# Recognition of TusD by a helical minibinder

A protein surface that mixes exposed hydrocarbon, backbone polar groups and charged side chains sets its partner a threefold problem: to cover the first, hydrogen-bond to the second and complement the third. The site studied here, on the sulfurtransferase complex subunit TusD from Pseudomonadota, was such a surface. All structures and binding outcomes below were computed, and none was measured.

Target sequence: MKYSIVINHSANQSDSPSTALAFAKELIHQKHQIYRVFLYQQAVELANEYQQLATDEEDISTQWRLFSEEHNLDVVVCIAAALRRGVVDKNEAERYTKNGNNCTEHFELAGLGQLIDAVVQSDRVISF

Starting binder: NNIYEAFQMALSILPEEFKLSEESVKKLADRADEAIEEIEEIESDDEKILELIEVIDEMEEELMNN

Folding the sequences together gives this model.
């Protein structure tokens, strides 16, 4: 089956990002397809490469990046939520004259139209 | 999955993310109703989807720039 995954909580708020990753890994193990992973609200913080954790802390953002790269997943970050929370890619940094960019390179800043597309194209949409 | 439900799901994010006033929410709802009426004249489901994607992206862009 074709799934899309929606995440709207940060790793600092809840286990939702970790639970979603475990679910995504099981989908791949069961030979299902992941059409899109959509991050909005607080979950856009998963895309912030400037985060620094203690060395003994679990880094769920890095785990999501590595998993998505391994399986070439389409990970979309809600652009409105990202910009409001200081997550920018190269294009948006240039557009708004920022001195740098911090968005995970494999992830894409895009609009809510990508959520519409994901819901329409998927057999199931699971929110965490 | 239903295109109208997908559009409503995406639309519901805007007031929460931008903390819109009741008046602004009503304006978005009116624009959404117009878009739904207009796509009913479109025969192709693919074209309906593209139109609603454009509408939601334009709404989001306008809110970000204002």
């Amino acid at each position: 089956m074709k799934y899309s995954i929606v995440i709207n909580h940060s790793a600092n708020q809840s286990d939702s990002p970790s639970t979603a990753l475990a679910f995504a890994k099981e989908l791949i193990h069961q030979k299902h397809q992941i059409y899109r992973v959509f991050l909005y609200q607080q979950a856009v913080e998963l895309a912030n490469e400037y985060q620094q954790l203690a060395t003994d802390e679990e880094d769920i953002s890095t785990q999501w990046r590595l998993f998505s790269e391994e399986h070439n997943l389409d990970v979309v970050v809600c652009i409105a939520a990202a910009l409001r929370r200081g997550v920018v890619d190269k294009n948006e940094a240039e557009r708004y004259t920022k001195n740098g960019n911090n968005c995970t390179e494999h992830f894409e800043l895009a609009g809510l139209g990508q959520l519409i597309d994901a819901v329409v194209q998927s057999d199931r949409v699971i929110s965490f | 999955n239903n295109i109208y439900e997908a559009f409503q799901m995406a639309l519901s994010i805007l007031p929460e993310e931008f903390k819109l006033s009741e008046e602004s929410v009503k304006k978005l709802a009116d624009r959404a109703d117009e878009a739904i009426e207009e796509i009913e004249e479109i025969e192709s489901d693919d074209e309906k989807i593209l139109e609603l994607i454009e509408v939601i992206d334009e709404m989001e862009e306008e809110l970000m720039n204002n």

The 66-residue binder laid its first and third helices against the target, around L112, I116 and A80, with the arginines R84, R85 and R95 nearby. A script chose the swaps, and each mutant was compared with the template, meaning the best design up to that point. Swaps always refer to binder residues.

## I49T

The binder's I49, in helix 3, rested against target V120. Threonine in its place was superior by the score, and the mutant became the template. T49 still touched V120, so the contacts did not explain the gain. Threonine keeps the branched shape of isoleucine while being smaller and more polar, which may suit a partly exposed position.

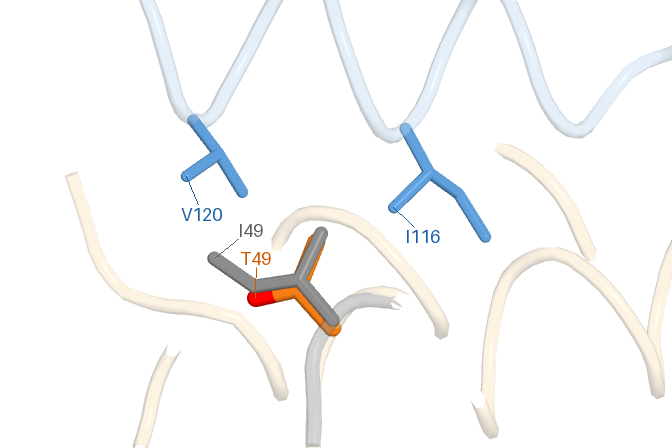
I49T beside target I116 and V120, with the old side chain in gray, the new one in orange and target residues in blue. These views use one predicted model apiece and draw its polar contacts as dashes; the description keeps to bonds found in a majority of the models.

## E17Q and L52M

E17, in helix 1, formed salt bridges with target R84 and R85, lay against A81 and R84, and hydrogen-bonded to R84 through its backbone. L52, in helix 3, only grazed target I116. The pair of swaps was predicted to be severely damaging.

Q17 kept the backbone bond and touched A80, but a neutral amide cannot form salt bridges. M52 grazed I116 as before, and binder N1 stopped leaning on target V119. Lost charge pairing was a plausible cause, although L52M could have contributed.

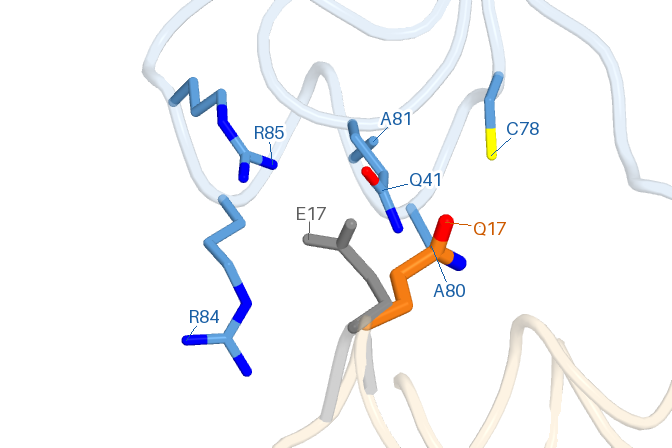
E17Q with target Q41, A80, A81, R84 and R85.

## F7K and I13K

In helix 1, F7 brushed target I116, while I13 sat against Y40 and L112. With lysine at both positions the mutant was far inferior by the score, and no reliable binding arrangement emerged. Burying a charge against nonpolar side chains costs hydration energy, a likely problem at position 13, but the two swaps could not be judged separately.

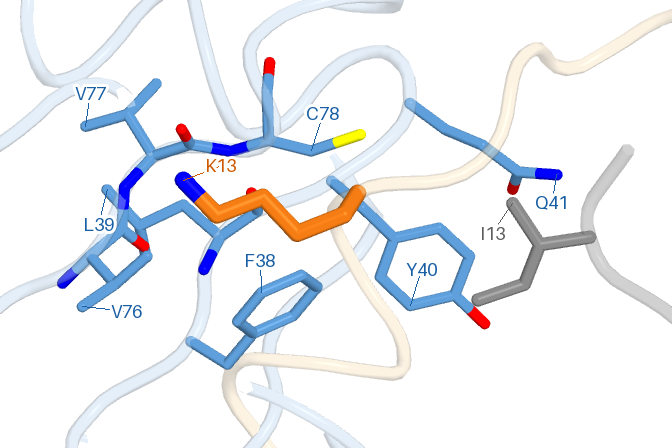
I13K overlaid on the template's pose, near target F38, L39, Y40 and Q41.

## E17D and L52M

This mutant put aspartate in place of E17, the partner of target R84 and R85, and again exchanged L52, at the fringe of I116, for methionine. It was predicted to be very harmful, and the model could not place the binder with confidence. Aspartate keeps the charge but is one methylene shorter, so it may have fallen short of the arginines. Because both position 17 mutants carried L52M, that swap remained an alternative explanation.

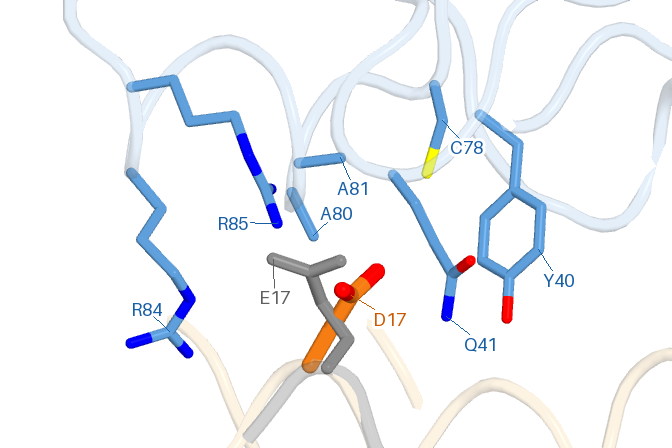
E17D with target A80, A81, R84 and R85.

## N1Q and I53M

The terminal N1 touched target V119 and hydrogen-bonded to the backbone of V119 and S122. I53, in helix 3, covered target G113, I116 and D117. Together the swaps were predicted to be advantageous, and both entered the template.

Q1 still touched V119, but now made backbone-to-backbone bonds with V119 and V120 and a bond to the backbone of D123. M53 met the same three residues as isoleucine had. This mutant alone could not show which swap mattered.

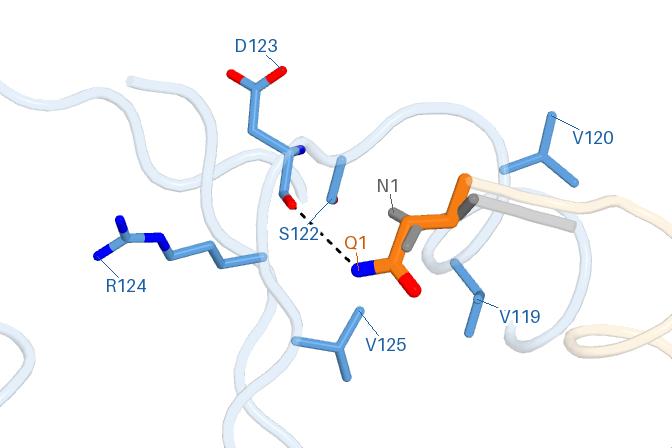
N1Q with target V119, V120, S122 and D123.

## L14A

L14, in helix 1, leaned on target L112. Trimming it to alanine was predicted to be highly damaging and left the binder without a dependable pose. A methyl group probably could not fill the space beside L112, and the leucine may also have supported the binder's own fold.

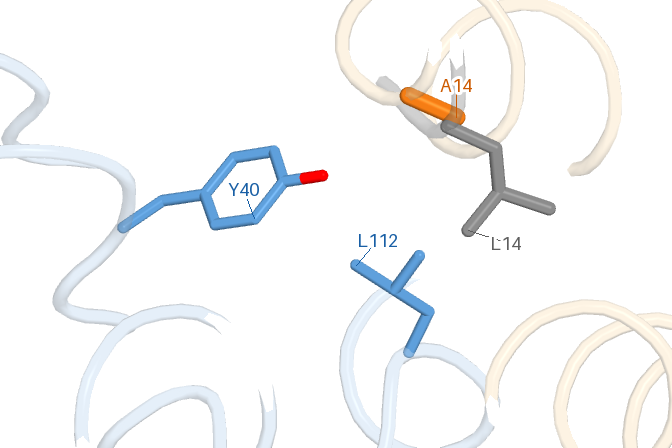
L14A near target Y40 and L112.

## R31Q and M53I

R31, in helix 2, had no lasting contact with the target, whereas M53 lay across G113, I116 and D117. The double mutant was inferior by the score.

Q31 likewise stayed clear, and I53 touched the same residues as methionine. Binder F7 gained contact with target I116, but three interactions disappeared: the backbone bond from Q1 to target V119, the contact of F18 with R84, and the bond from E60 to the A80 backbone. The binder may have settled slightly differently, through either swap.

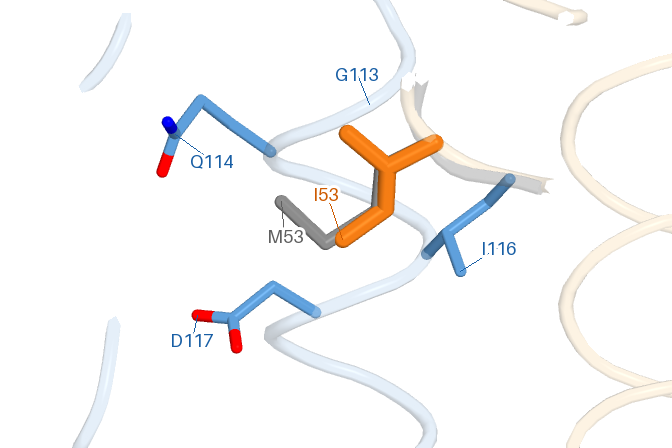
M53I, from the mutant with R31Q, against target G113, I116 and D117.

## M53I and M59L

Here the return to isoleucine over target G113, I116 and D117 was paired with a swap at M59, a helix 3 residue with no persistent target contact. The combination was predicted to be harmful.

I53 kept those neighbors, L59 made no stable contact, and F7 again reached I116. Two inferior mutants now shared M53I, which suggested a preference for methionine without isolating it. Its flexible, unbranched chain may fit better over the shallow surface at G113.

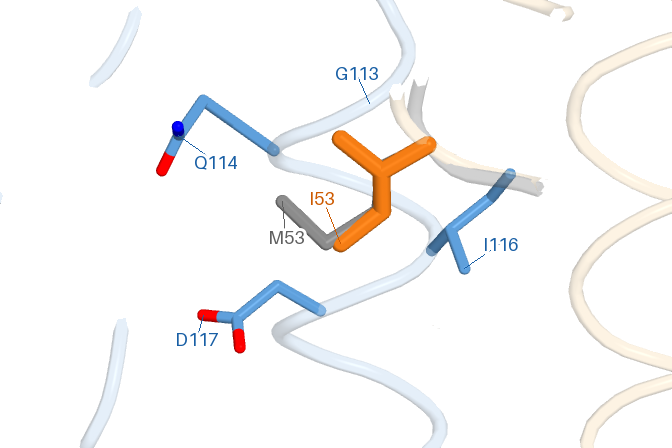
M53I, from the mutant with M59L, against target G113, I116 and D117.

## M9F and V25T

In the template, M9 of helix 1 only skimmed target L115, V119 and S127, and V25 of helix 2 made no regular target contact. This mutant was superior by the score, and both swaps were carried forward.

F9 settled against target L115 and reached V6, on a strand. T25 stayed off the interface, and Q1 lost its backbone bond with V119. The broad aromatic ring probably filled a nonpolar recess better than methionine, though an effect of V25T could not be excluded.

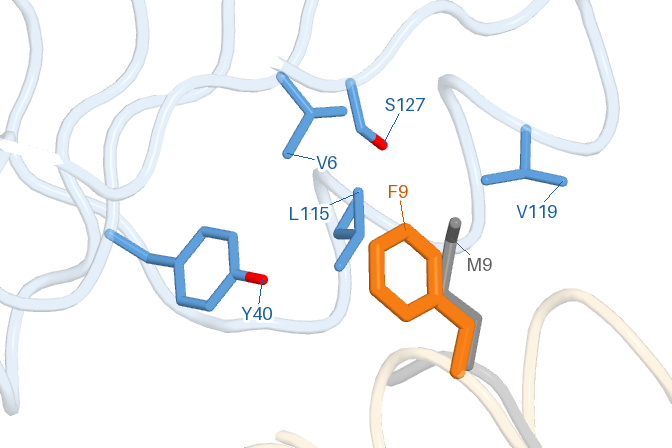
M9F with target V6, Y40, L115, V119 and S127.

## Q1N

Q1 touched target V119 and bonded to the backbones of V120 and D123. Restoring asparagine was predicted to be tolerated, with essentially no change, and the template kept glutamine. N1 recovered its original bonds to the V119 and S122 backbones and still touched V119. Either amide evidently found partners here, which pointed to I53M as the likelier source of the gain it had shared with N1Q.

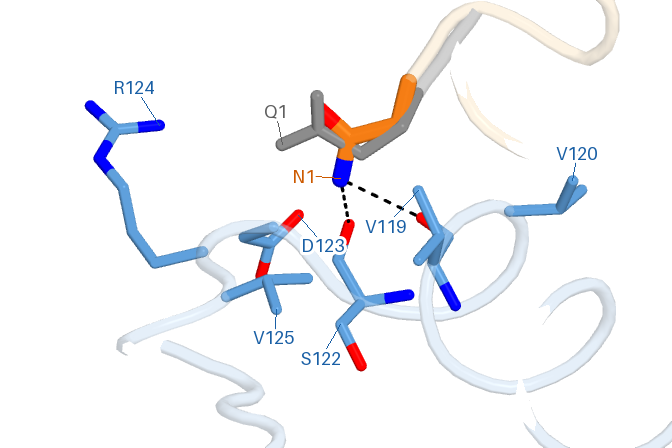
Q1N with target V119, V120, S122 and D123.

## E60K

E60, in helix 3, lay against target A80, G111 and L112 and hydrogen-bonded to the backbone of A80 and L112. Lysine was predicted to be extremely harmful, and no convincing complex formed in the model. Those two target residues lie near the starts of helices, where free backbone NH groups favor a carboxylate. Lysine's ammonium group cannot accept their hydrogen bonds, which probably explained the loss.

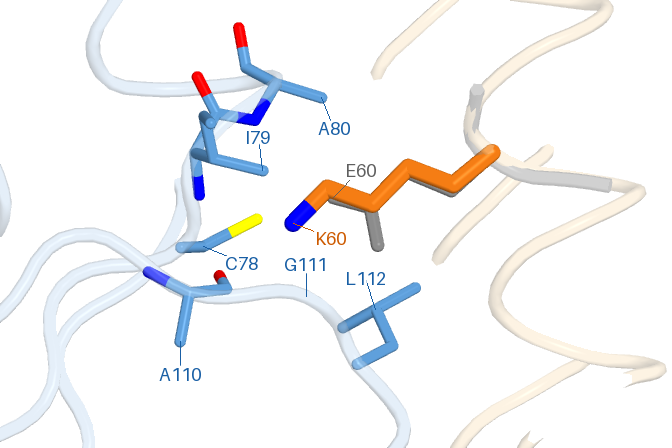
E60K overlaid on the template's pose, near target I79, A80, G111 and L112.

## I13L

I13 spanned target Y40 and L112. Its isomer leucine proved inferior by the score. L13 kept Y40, adding a hydrogen bond to it through its own backbone, but let go of L112. Binder F9 lost target V6, Q1 lost its bond to D123, and M64 moved from target I79 to L83. Branching apparently mattered here, since a side chain of equal size altered contacts across the interface.

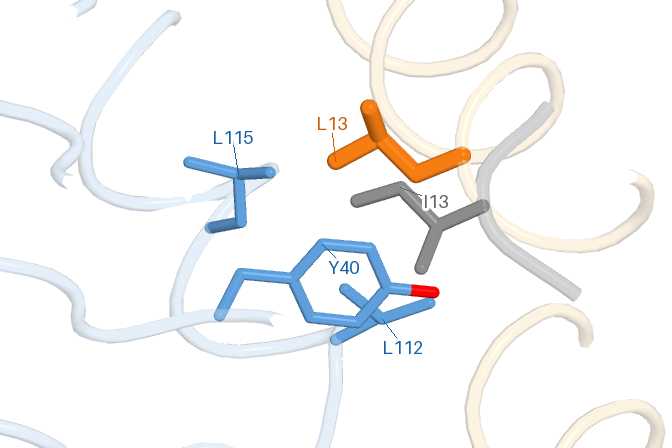
I13L with target Y40, L112 and L115.

## A6N and L52A

A6, in helix 1, fitted against target I116 and V119, while L52 lay just within reach of I116. The mutant fell far below the template by the score, and its placement was uncertain. Asparagine may have crowded a polar group into a tight nonpolar spot, or alanine may have left a cavity within the binder. Neither swap was tested alone.

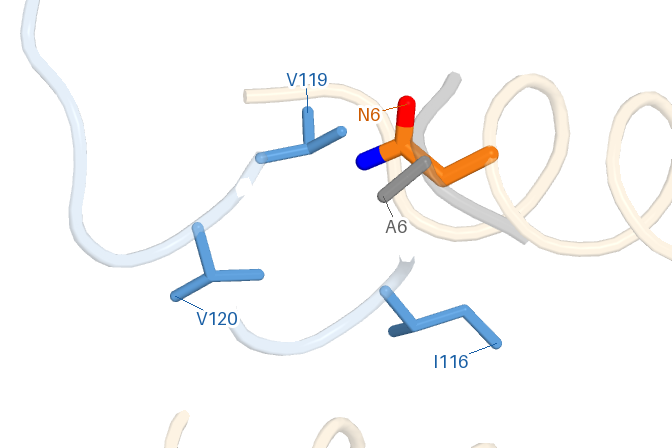
A6N near target I116, V119 and V120.

## L52K

This time L52, with its slight touch on target I116, was changed by itself. Lysine was predicted to be severely damaging, and the model found no trustworthy pose. So marginal a contact hardly explained so large a loss. L52 more likely helped hold the binder's helices together, a role consistent with the poor showing of every mutant carrying methionine or alanine there.

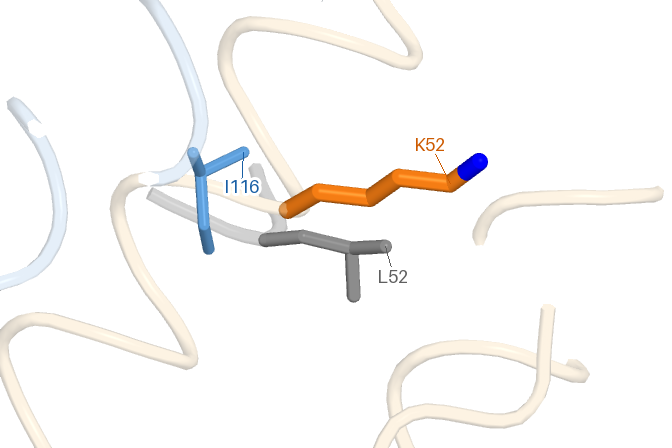
L52K overlaid on the template's pose, near target I116.

## E60R

Arginine replaced E60, the binder's link to the backbone of target A80 and L112. The mutant was far inferior by the score and had no well-defined position on the target. Like lysine, arginine is positive and donates hydrogen bonds, so the result strengthened the inference that this spot called for an acceptor, preferably a negative one.

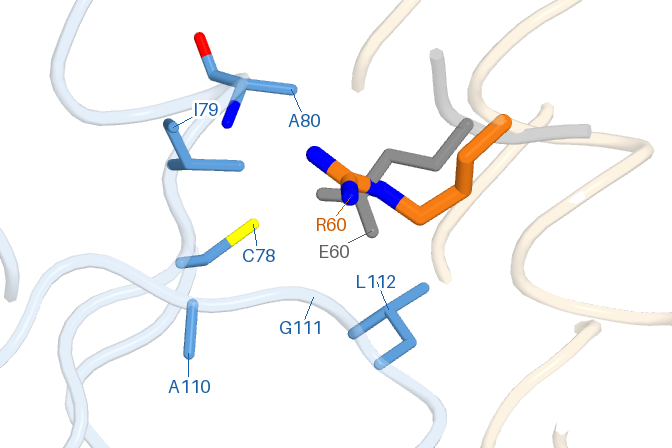
E60R near target I79, A80, G111 and L112.

## A10P

A10, in the middle of helix 1, touched target I116. Proline was predicted to be strongly harmful. P10 contacted both L112 and I116, yet binder A6 lost I116, I13 lost L112, and Q1 lost its backbone bond with V120. Proline lacks the NH needed for helical hydrogen bonding, and probably distorted the helix that presented these residues.

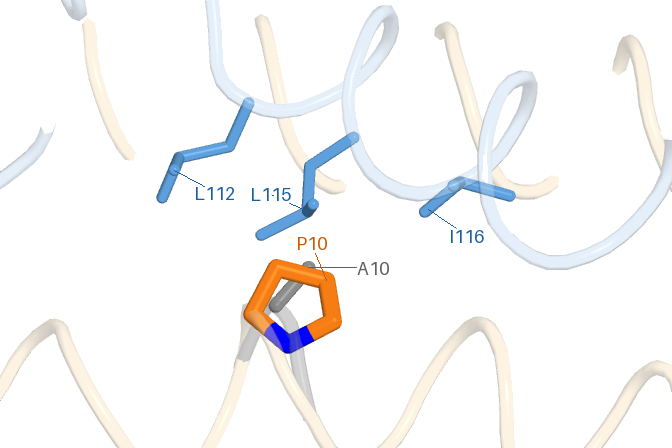
A10P with target L112, L115 and I116.

## What the TusD site asked of a binder

The best design carried N1Q, M9F, V25T, I49T and I53M. It was far superior to the start by the score, with a confidently predicted interface.

Final binder: QNIYEAFQFALSILPEEFKLSEESTKKLADRADEAIEEIEEIESDDEKTLELMEVIDEMEEELMNN

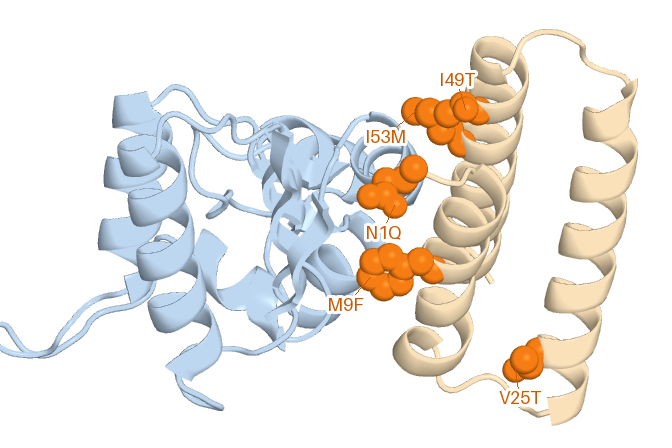
The final complex, with TusD in pale blue, the binder in pale orange and the side chains that differ from the start as orange spheres.

The predictions favored a closely fitted nonpolar face around target L112, L115 and I116. On the binder this meant isoleucine at 13, leucine at 14 and small residues at 6 and 10, with F7 and I56 adding cover. Phenylalanine at 9 and methionine at 53 were probably preferred, and F18 and M64 extended the face to target A80. At the margins, threonine was favored over isoleucine at 49, and either amide served at 1.

Acidic side chains supplied the modelled polar anchors. The clearest was binder E60, bonded to the target backbone alongside D57. E17 paired with target R84 and R85, although its swaps were never isolated, and E61 paired with R95. The predictions argued against a positive charge at 60, proline at 10, a smaller residue at 14, altered branching at 13 and lysine in the nonpolar face. They also favored keeping leucine at 52, despite how little of the target it touched.